# An antibody Fv against a winged helix domain

The antibody covered a mostly helical face of its target, the Homologous-pairing protein 2 winged helix domain-containing protein. One helix presented a tryptophan, several arginines and an acidic end. Beside it lay a proline-rich loop and a strand bearing lysines.

Target sequence: MADSQANSVPRQPGEPPPEQVYAEMNPCEPYSVSNIVDTFEDTSRWTVQRRLNTLVEDGKISKKKHGENRVSYWIPK

Starting Fv: VH: QVQLLESGAVLARPGTSVKISCKASGFTSTNFEMHWVKQRPGQGLEWIGGNISDDGDTMYDPKFQGRVTITADTSTSTVFMELSSLRSEDTAVYYCARLTAGELRYWGQGTLVTVSS VL: DIQMTQSPSSLSASVGDRVTITCKASQDIYNLLSWYQQKPEKAPKSLIYYADNLADGVPSRFSGSGSGTDYTLTISSLQPEDFATYYCLQNFGDAFTFGGGTKVEIK

Structure prediction before any mutation:
Amino acid sequence: MADSQANSVPRQPGEPPPEQVYAEMNPCEPYSVSNIVDTFEDTSRWTVQRRLNTLVEDGKISKKKHGENRVSYWIPK
Amino acid sequence: QVQLLESGAVLARPGTSVKISCKASGFTSTNFEMHWVKQRPGQGLEWIGGNISDDGDTMYDPKFQGRVTITADTSTSTVFMELSSLRSEDTAVYYCARLTAGELRYWGQGTLVTVSS
Amino acid sequence: DIQMTQSPSSLSASVGDRVTITCKASQDIYNLLSWYQQKPEKAPKSLIYYADNLADGVPSRFSGSGSGTDYTLTISSLQPEDFATYYCLQNFGDAFTFGGGTKVEIK
């Protein structure tokens, strides 16, 4: 694949590790779980949600709940 | 002090259902990732499934798919596991556990389910 | 599903011995592996997370190592309270998988 995306990390199917999910995020941009799921082949919302939770607990990304069903994740400045 | 408290032991008949509760208290995070683990007498640990409270997804081990339902009530910080069509091999202790920082850090005390023949 | 092969299934050791327990995953699990100790009729207790991080309150004689598919739990000098069953867990896959367990018994 031509790396048209700024992160230059190859797309991986299935179950991406946390560092691969992080690599798909641009700093200071908000993402939903669905935004992240759309960047991977054959990856479930379950997997992506767990990777994002790991990244939040590791202090690498931030999370904000905007209501009952809306959550944003981002790499803080 | 953080705690996971499970509902009491159950004696059930084959073919019926059981619903076990796991109430979380003392946690400061609003985001739960809760898992259920089965242990038959004298046997090892077996993952049943899990639930994430915020964006609310659930995953089950395929061998339990169709017989297990995991739900959560965030207003009471309680997670439930319902197992249907009970059989003798379902006699086990059932643990709830919370994933935190890459580990199942907090565990309930276990709920013994006995399926009588 | 990701298979976890834990060995040995049991071992006998004396106080002061060095004990090594291994888990092998059927694919790379990117260090998303944890170790647990369980004593009879008790819930499991977390020992190690992310392959090599010691959980809070766990004695420094416990250590984890490994990467990729091969992971090891080491007890550097076995104590009387360490006689228990040990399990690894991978949480990389959609379905979590425990190893089969290792029962550590007094010789």

All structures here were modelled, and every verdict on binding is a prediction drawn from those models, not a measurement. Residues are numbered sequentially along each chain, without an antibody numbering scheme.

Initially, CDR-H2 lay against target R45, W46 and Q49 and reached K63 and K65. CDR-L3 met the target's E15, W46, R50 and R51, CDR-L1 its P17 and P18, and CDR-H3 its E57. Each round mutated the best design so far, called the template, and was compared with it.

## CDR-H2 and CDR-L1

Round 1 introduced heavy-chain D54E and D57L, and the pair came out ahead in the prediction. In CDR-H2, the longer E54 preserved the salt bridges to target K63 and K65. Where D57 had only grazed target R45 and W46, L57 packed against both and against Q49. Leucine suits an indole ring and the aliphatic stems of polar side chains, so this packing plausibly helped, although neither mutation was tested alone. Both entered the template.

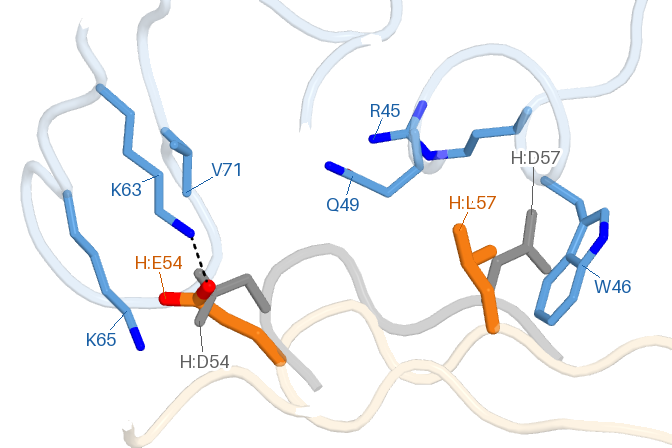
Heavy-chain D54E and D57L near target R45, W46, Q49, K63 and K65, with old side chains gray, new ones orange and target residues blue. These views use one predicted model apiece and draw its polar contacts as dashes; only those that persist from model to model count as bonds in the text.

Round 2 paired heavy-chain G50N with light-chain L32S and ranked far lower. No reliable binding pose emerged. G50 had sat at the fringe of target W46, while L32 had rested on target P18. Asparagine may have crowded the first site, or serine may have removed useful nonpolar contact at the second. The template stayed unchanged.

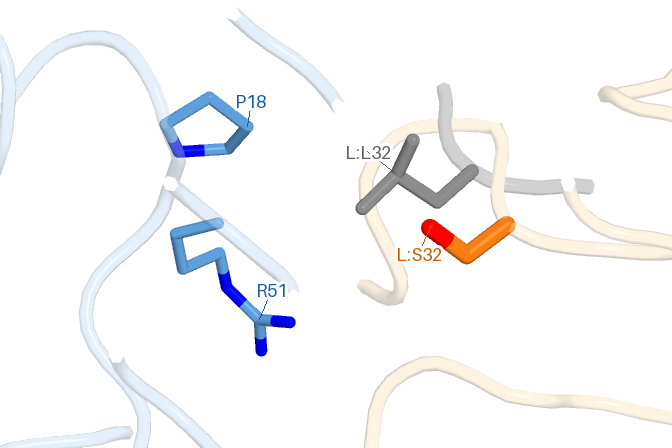
Light-chain L32S beside target P18 and R51.

## CDR-L3 and the heavy-chain contacts

With heavy-chain M59A and light-chain G93T in round 3, the modelled interface deteriorated. T93 kept glycine's backbone hydrogen bond to target R50 and added packing on E15. A59 still touched target W46, but alanine offers a large ring less surface than methionine does, which may explain the decline. Neither mutation was kept.

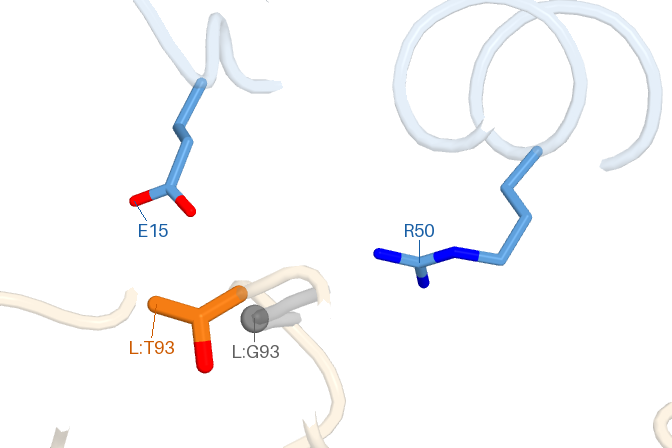
Light-chain G93T with target E15 and R50.

Round 4 tried heavy-chain E33D and light-chain F96Y, and predicted affinity decreased. In CDR-H1, E33 had brushed target R50 and N53; the shorter aspartate brushed only N53. Y96 added target W46 to phenylalanine's packing on R50, but light-chain D94 lost a backbone hydrogen bond to target E15. The extra hydroxyl may have unsettled CDR-L3, and the pair was dropped.

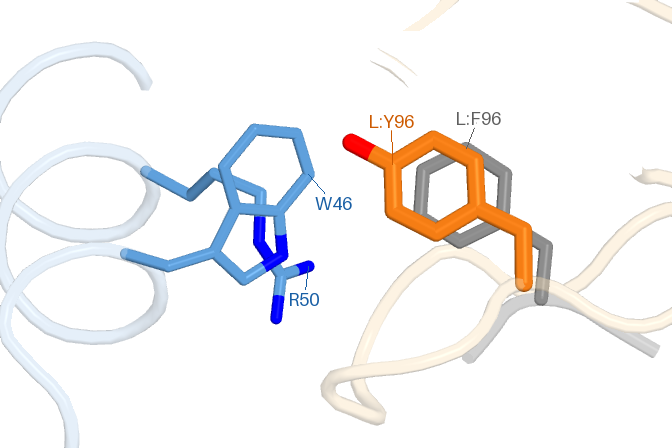
Light-chain F96Y with target W46 and R50.

Heavy-chain E54N and light-chain F92W, in round 5, were predicted to be severely damaging and were rejected. The complex could not be modelled with confidence. E54 had paired with target K63 and K65, which neutral asparagine cannot do through salt bridges. F92 had fitted among target E15, P17 and R51, where tryptophan might be too large. Either change could have been responsible.

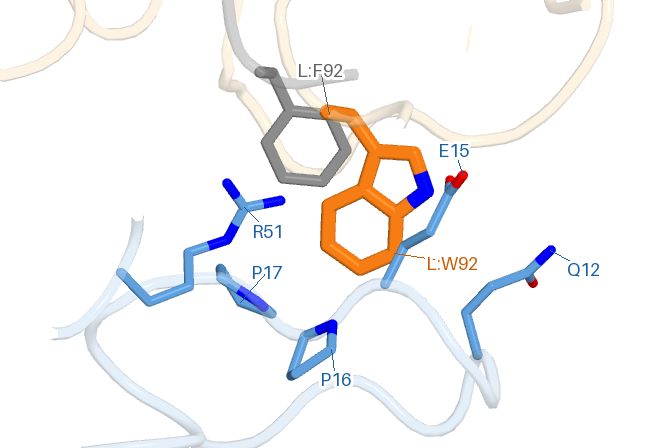
Light-chain F92W among target E15, P16, P17 and R51.

Round 6 combined heavy-chain I52A with light-chain G93F and ranked about level, so the template stood. A52 retained contact with target W46, gave up Q49 and made a backbone hydrogen bond to N53. F93 kept the backbone bond to target R50 and packed on E15. Heavy-chain S29, T30 and N31 gained hydrogen bonds to the target, while heavy-chain A101 lost its bond to E57. Gains and losses apparently balanced, and position 93 evidently had room for a ring.

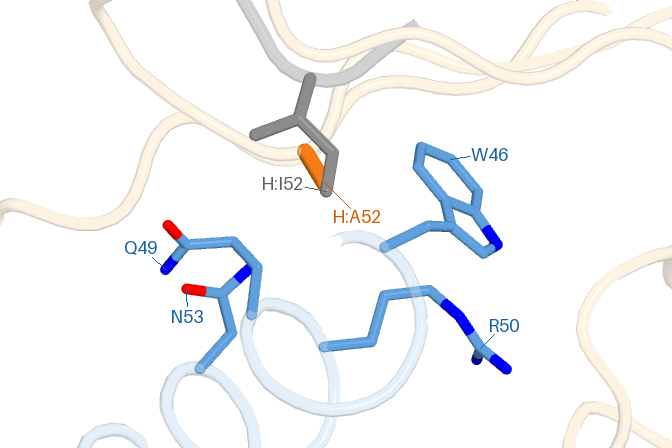
Heavy-chain I52A near target W46, Q49, R50 and N53.

## Around target Q49 and R50

In round 7, heavy-chain E33W and D55Q came out far behind in the prediction and were discarded. No dependable pose was found. E33 had lightly contacted target R50 and N53, and D55 had lain against Q49. Both replacements were larger and removed negative charge near a basic helix, but their effects could not be separated.

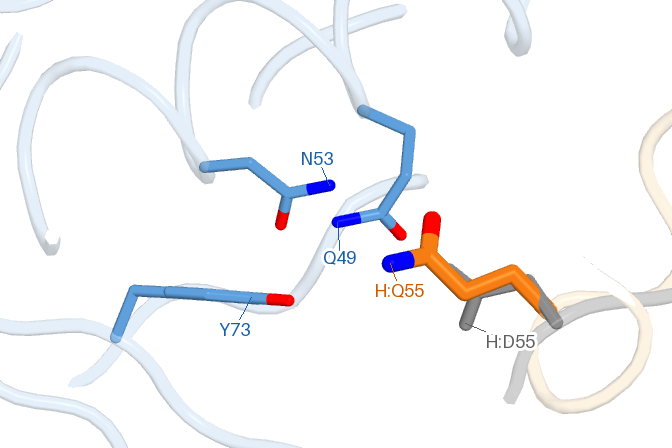
Heavy-chain D55Q laid onto the template's pose, with target Q49, N53 and Y73.

Round 8 made heavy-chain D55N and light-chain N91D, and predicted affinity increased. N55 turned simple packing on target Q49 into a hydrogen bond, as an amide can both donate and accept. In CDR-L3, D91 kept the backbone bond to target R50 and added a salt bridge to it. Together these appear to have outweighed the loss of light-chain G93's backbone bond to R50. Both mutations were carried forward.

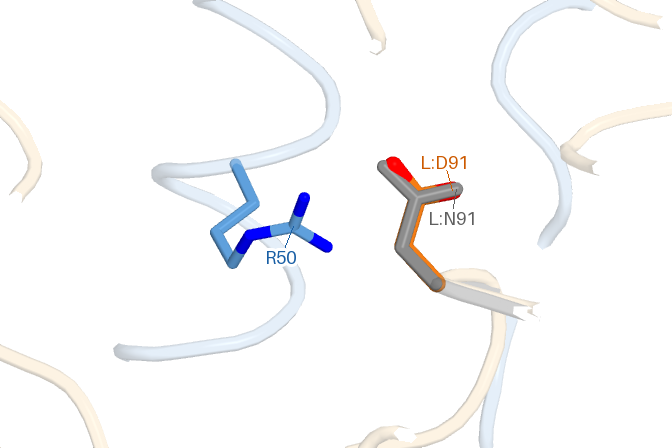
Light-chain N91D beside target R50.

Heavy-chain G50I and I52Q followed in round 9 and ranked far lower, leaving the template in place. Again the pose was uncertain. Glutamine put a polar group where I52 had packed on target W46 and Q49, and isoleucine added a branched side chain where G50 had had none. As in round 2, crowding near W46 was a possible cause.

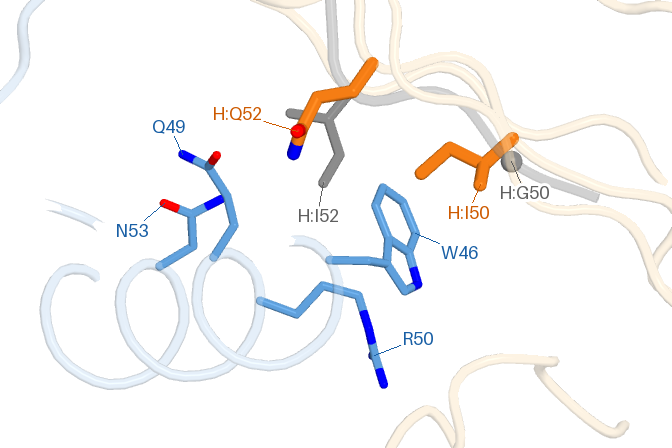
Heavy-chain G50I and I52Q near target W46, Q49, R50 and N53.

Round 10 tested heavy-chain G102S with light-chain D91G, and the modelled interface deteriorated. In CDR-H3, S102 grazed target T54 as well as E57, a small change from glycine. G91 preserved the backbone bond to target R50 but lost the salt bridge, and the return of light-chain G93's bond did not compensate. The missing charge was the likelier cause, and D91 stayed in the template.

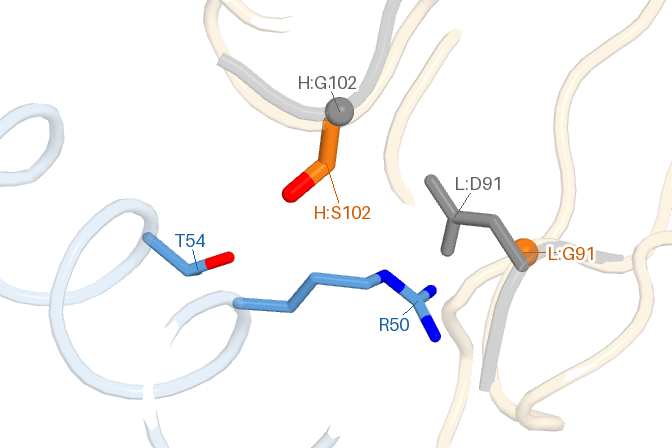
Light-chain D91G and heavy-chain G102S with target R50 and T54.

## The borders of target W46 and R50

Round 11 brought heavy-chain G50L and light-chain D94E, a pair predicted to be highly damaging. It yielded no trustworthy pose and was set aside. D94 had hydrogen-bonded to target S44 and T47 and, through backbone contacts, to E15 and W46, despite E15's like charge. An extra methylene could disrupt such a network. However, leucine also filled glycine's place beside W46, so D94E could not be blamed separately.

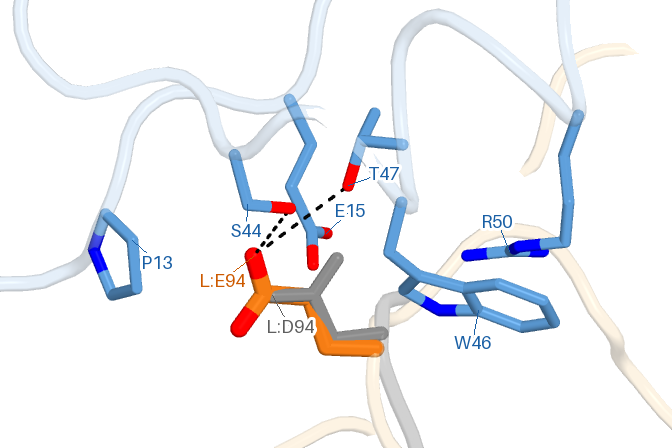
Light-chain D94E among target E15, S44, W46, T47 and R50.

With heavy-chain E33Y and N51L in round 12, predicted affinity was essentially unchanged, and neither was adopted. E33, which in this template formed a salt bridge with target R50, gave way to a tyrosine that only skimmed N53. Position 51 remained peripheral to target W46. In the light chain, D94 replaced D91 as R50's salt-bridge partner, and F92 and G93 gained backbone bonds to it. This rearrangement may have offset the lost glutamate.

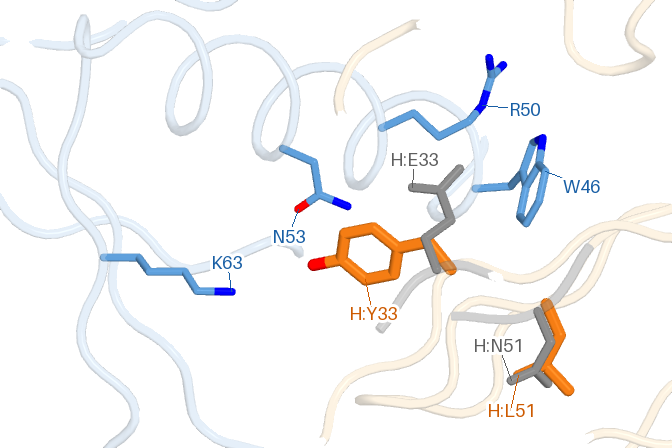
Heavy-chain E33Y and N51L with target W46, R50 and N53.

Round 13, heavy-chain N55P with light-chain L32K, came out behind in the prediction. Proline touched target Q49 without asparagine's hydrogen bond, and heavy-chain E54 switched from target K63 to K65. K32 gave up leucine's packing on target P18 and hydrogen-bonded to T54, but brought positive charge close to R50. Repulsion and lost contacts probably both counted, and the template was retained.

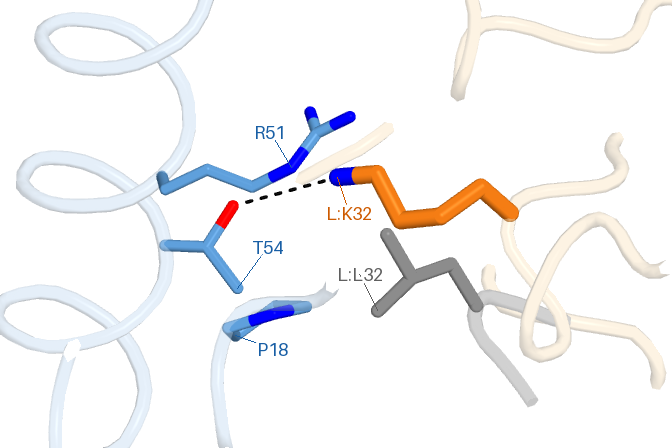
Light-chain L32K near target P18, R51 and T54.

## CDR-H3 and neighbouring loops

Round 14 changed only heavy-chain A101S, which was predicted to be advantageous and joined the template. Serine kept the backbone hydrogen bond to target E57, though not alanine's packing against it. A small polar residue is a reasonable neighbour for a carboxylate, but no new bond appeared, and the contacts did not explain the gain.

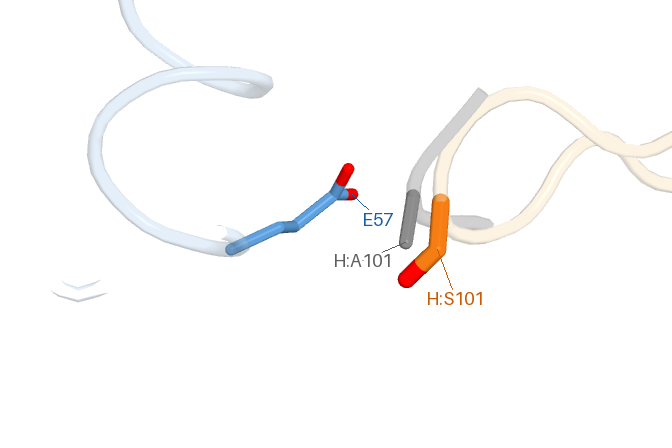
Heavy-chain A101S beside target E57.

Heavy-chain L99D and E103R ranked lower in round 15 and were not kept. L99 had scarcely reached target R50, whereas D99 formed a salt bridge with it. Position 103 made no stable target contact before or after. The new bridge thus did not ensure improvement; the cost may have come from burying another acid or from reversing a charge within CDR-H3.

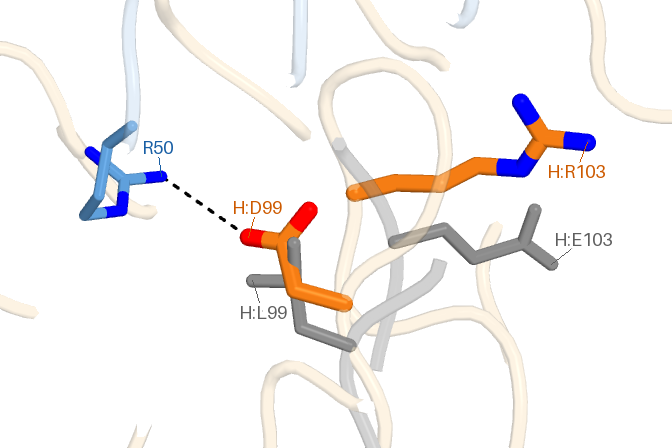
Heavy-chain L99D and E103R with target R50.

Round 16 joined heavy-chain G102S to light-chain F92Y, and both together were predicted to be tolerated, without displacing the template. S102 lost glycine's faint contact with target E57. Y92 kept the packing on target G14 and P17 and the backbone bond to R51, while trading packing on E15 and R51 for a hydrogen bond to G14's backbone. The neutral result with G102S also strengthened the case against D91G in round 10.

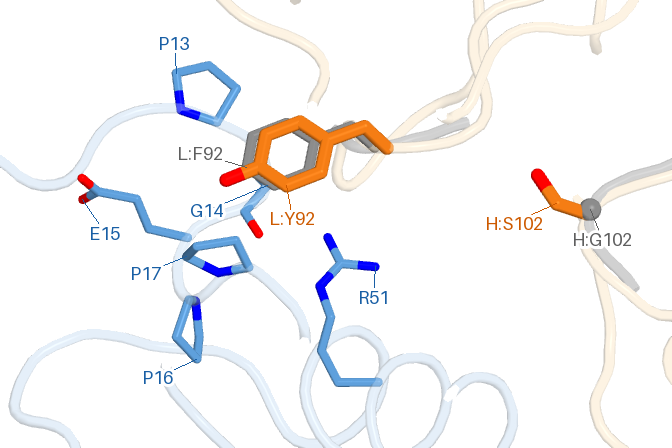
Light-chain F92Y and heavy-chain G102S with target G14, E15, P17 and R51.

In round 17, heavy-chain E33P and L99D decreased predicted affinity and were abandoned. Proline lost E33's packing and salt bridge with target R50, and D99, like leucine, hardly touched that arginine. Heavy-chain S101 also lost its bond to target E57, and light-chain I2 its contact with P13. Unlike in round 12, no new contacts made up for the glutamate.

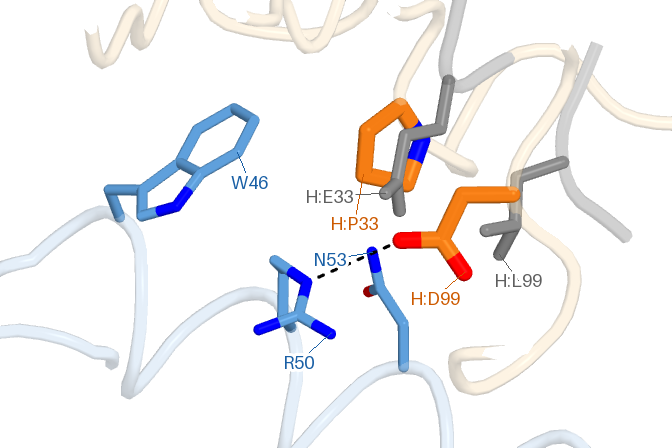
Heavy-chain E33P and L99D near target W46, R50 and N53.

## CDR-H2 against target W46

Round 18 introduced heavy-chain L57W and M59L, and the modelled interface deteriorated sharply. W57 still packed on target R45, W46 and Q49, and L59 on W46. Elsewhere, heavy-chain H35 lost W46, and light-chain I2 and Q27 lost target P13. Light-chain D94 gained contacts with target W46 and E15 but came close to E15's negative charge. The altered side-chain shapes may have shifted the whole Fv, so the template was left as it was.

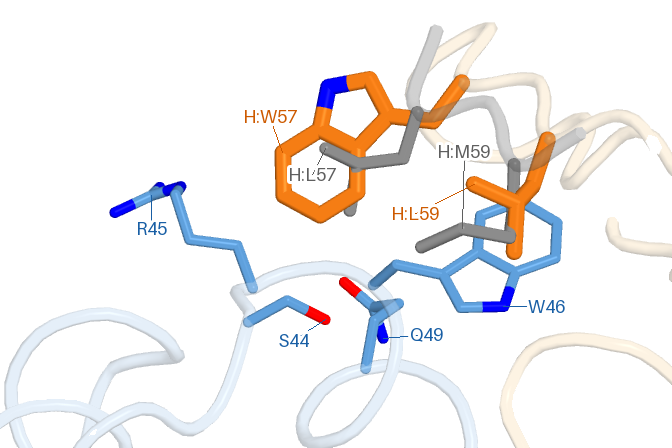
Heavy-chain L57W and M59L with target R45, W46 and Q49.

## What the target wants

The best design was the template from round 14, carrying heavy-chain D54E, D55N, D57L and A101S and light-chain N91D. It ranked far above the start in the prediction, with a confidently modelled interface.

Final Fv: VH: QVQLLESGAVLARPGTSVKISCKASGFTSTNFEMHWVKQRPGQGLEWIGGNISENGLTMYDPKFQGRVTITADTSTSTVFMELSSLRSEDTAVYYCARLTSGELRYWGQGTLVTVSS VL: DIQMTQSPSSLSASVGDRVTITCKASQDIYNLLSWYQQKPEKAPKSLIYYADNLADGVPSRFSGSGSGTDYTLTISSLQPEDFATYYCLQDFGDAFTFGGGTKVEIK

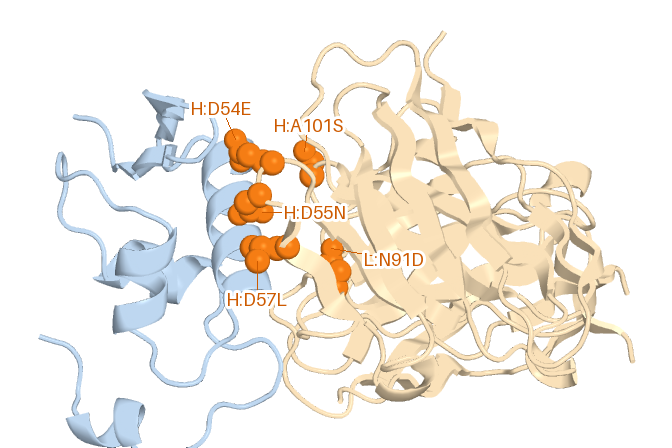
The final complex, with the target pale blue, the Fv pale orange and side chains that differ from the start as orange spheres.

The predictions favor an interface built around target W46 and R50, though most evidence came from paired mutations. W46 was best served by heavy-chain H35 and the moderately sized nonpolar I52, L57 and M59, with glycine left at position 50. R50 favored acidic partners at light-chain 91 and heavy-chain 33, plus packing from light-chain F96. Heavy-chain 33 could take tyrosine when other contacts rearranged.

At the edges, the predictions favor a heavy-chain acid at 54 for target K63, asparagine at 55 for Q49 and serine at 101 beside E57. In the light chain, they favor leucine at 32 against target P18, phenylalanine or tyrosine at 92 against the proline-rich loop, and aspartate at 94 by W46 and T47.

The changes to avoid are those seen only in lower-ranking pairs, notably any of the tested side chains at heavy-chain 50, aspartate at heavy-chain 99, lysine at light-chain 32, and tryptophan at heavy-chain 33 or 57 or light-chain 92. Overall, the predictions favor close fit and well-placed charge over added bulk.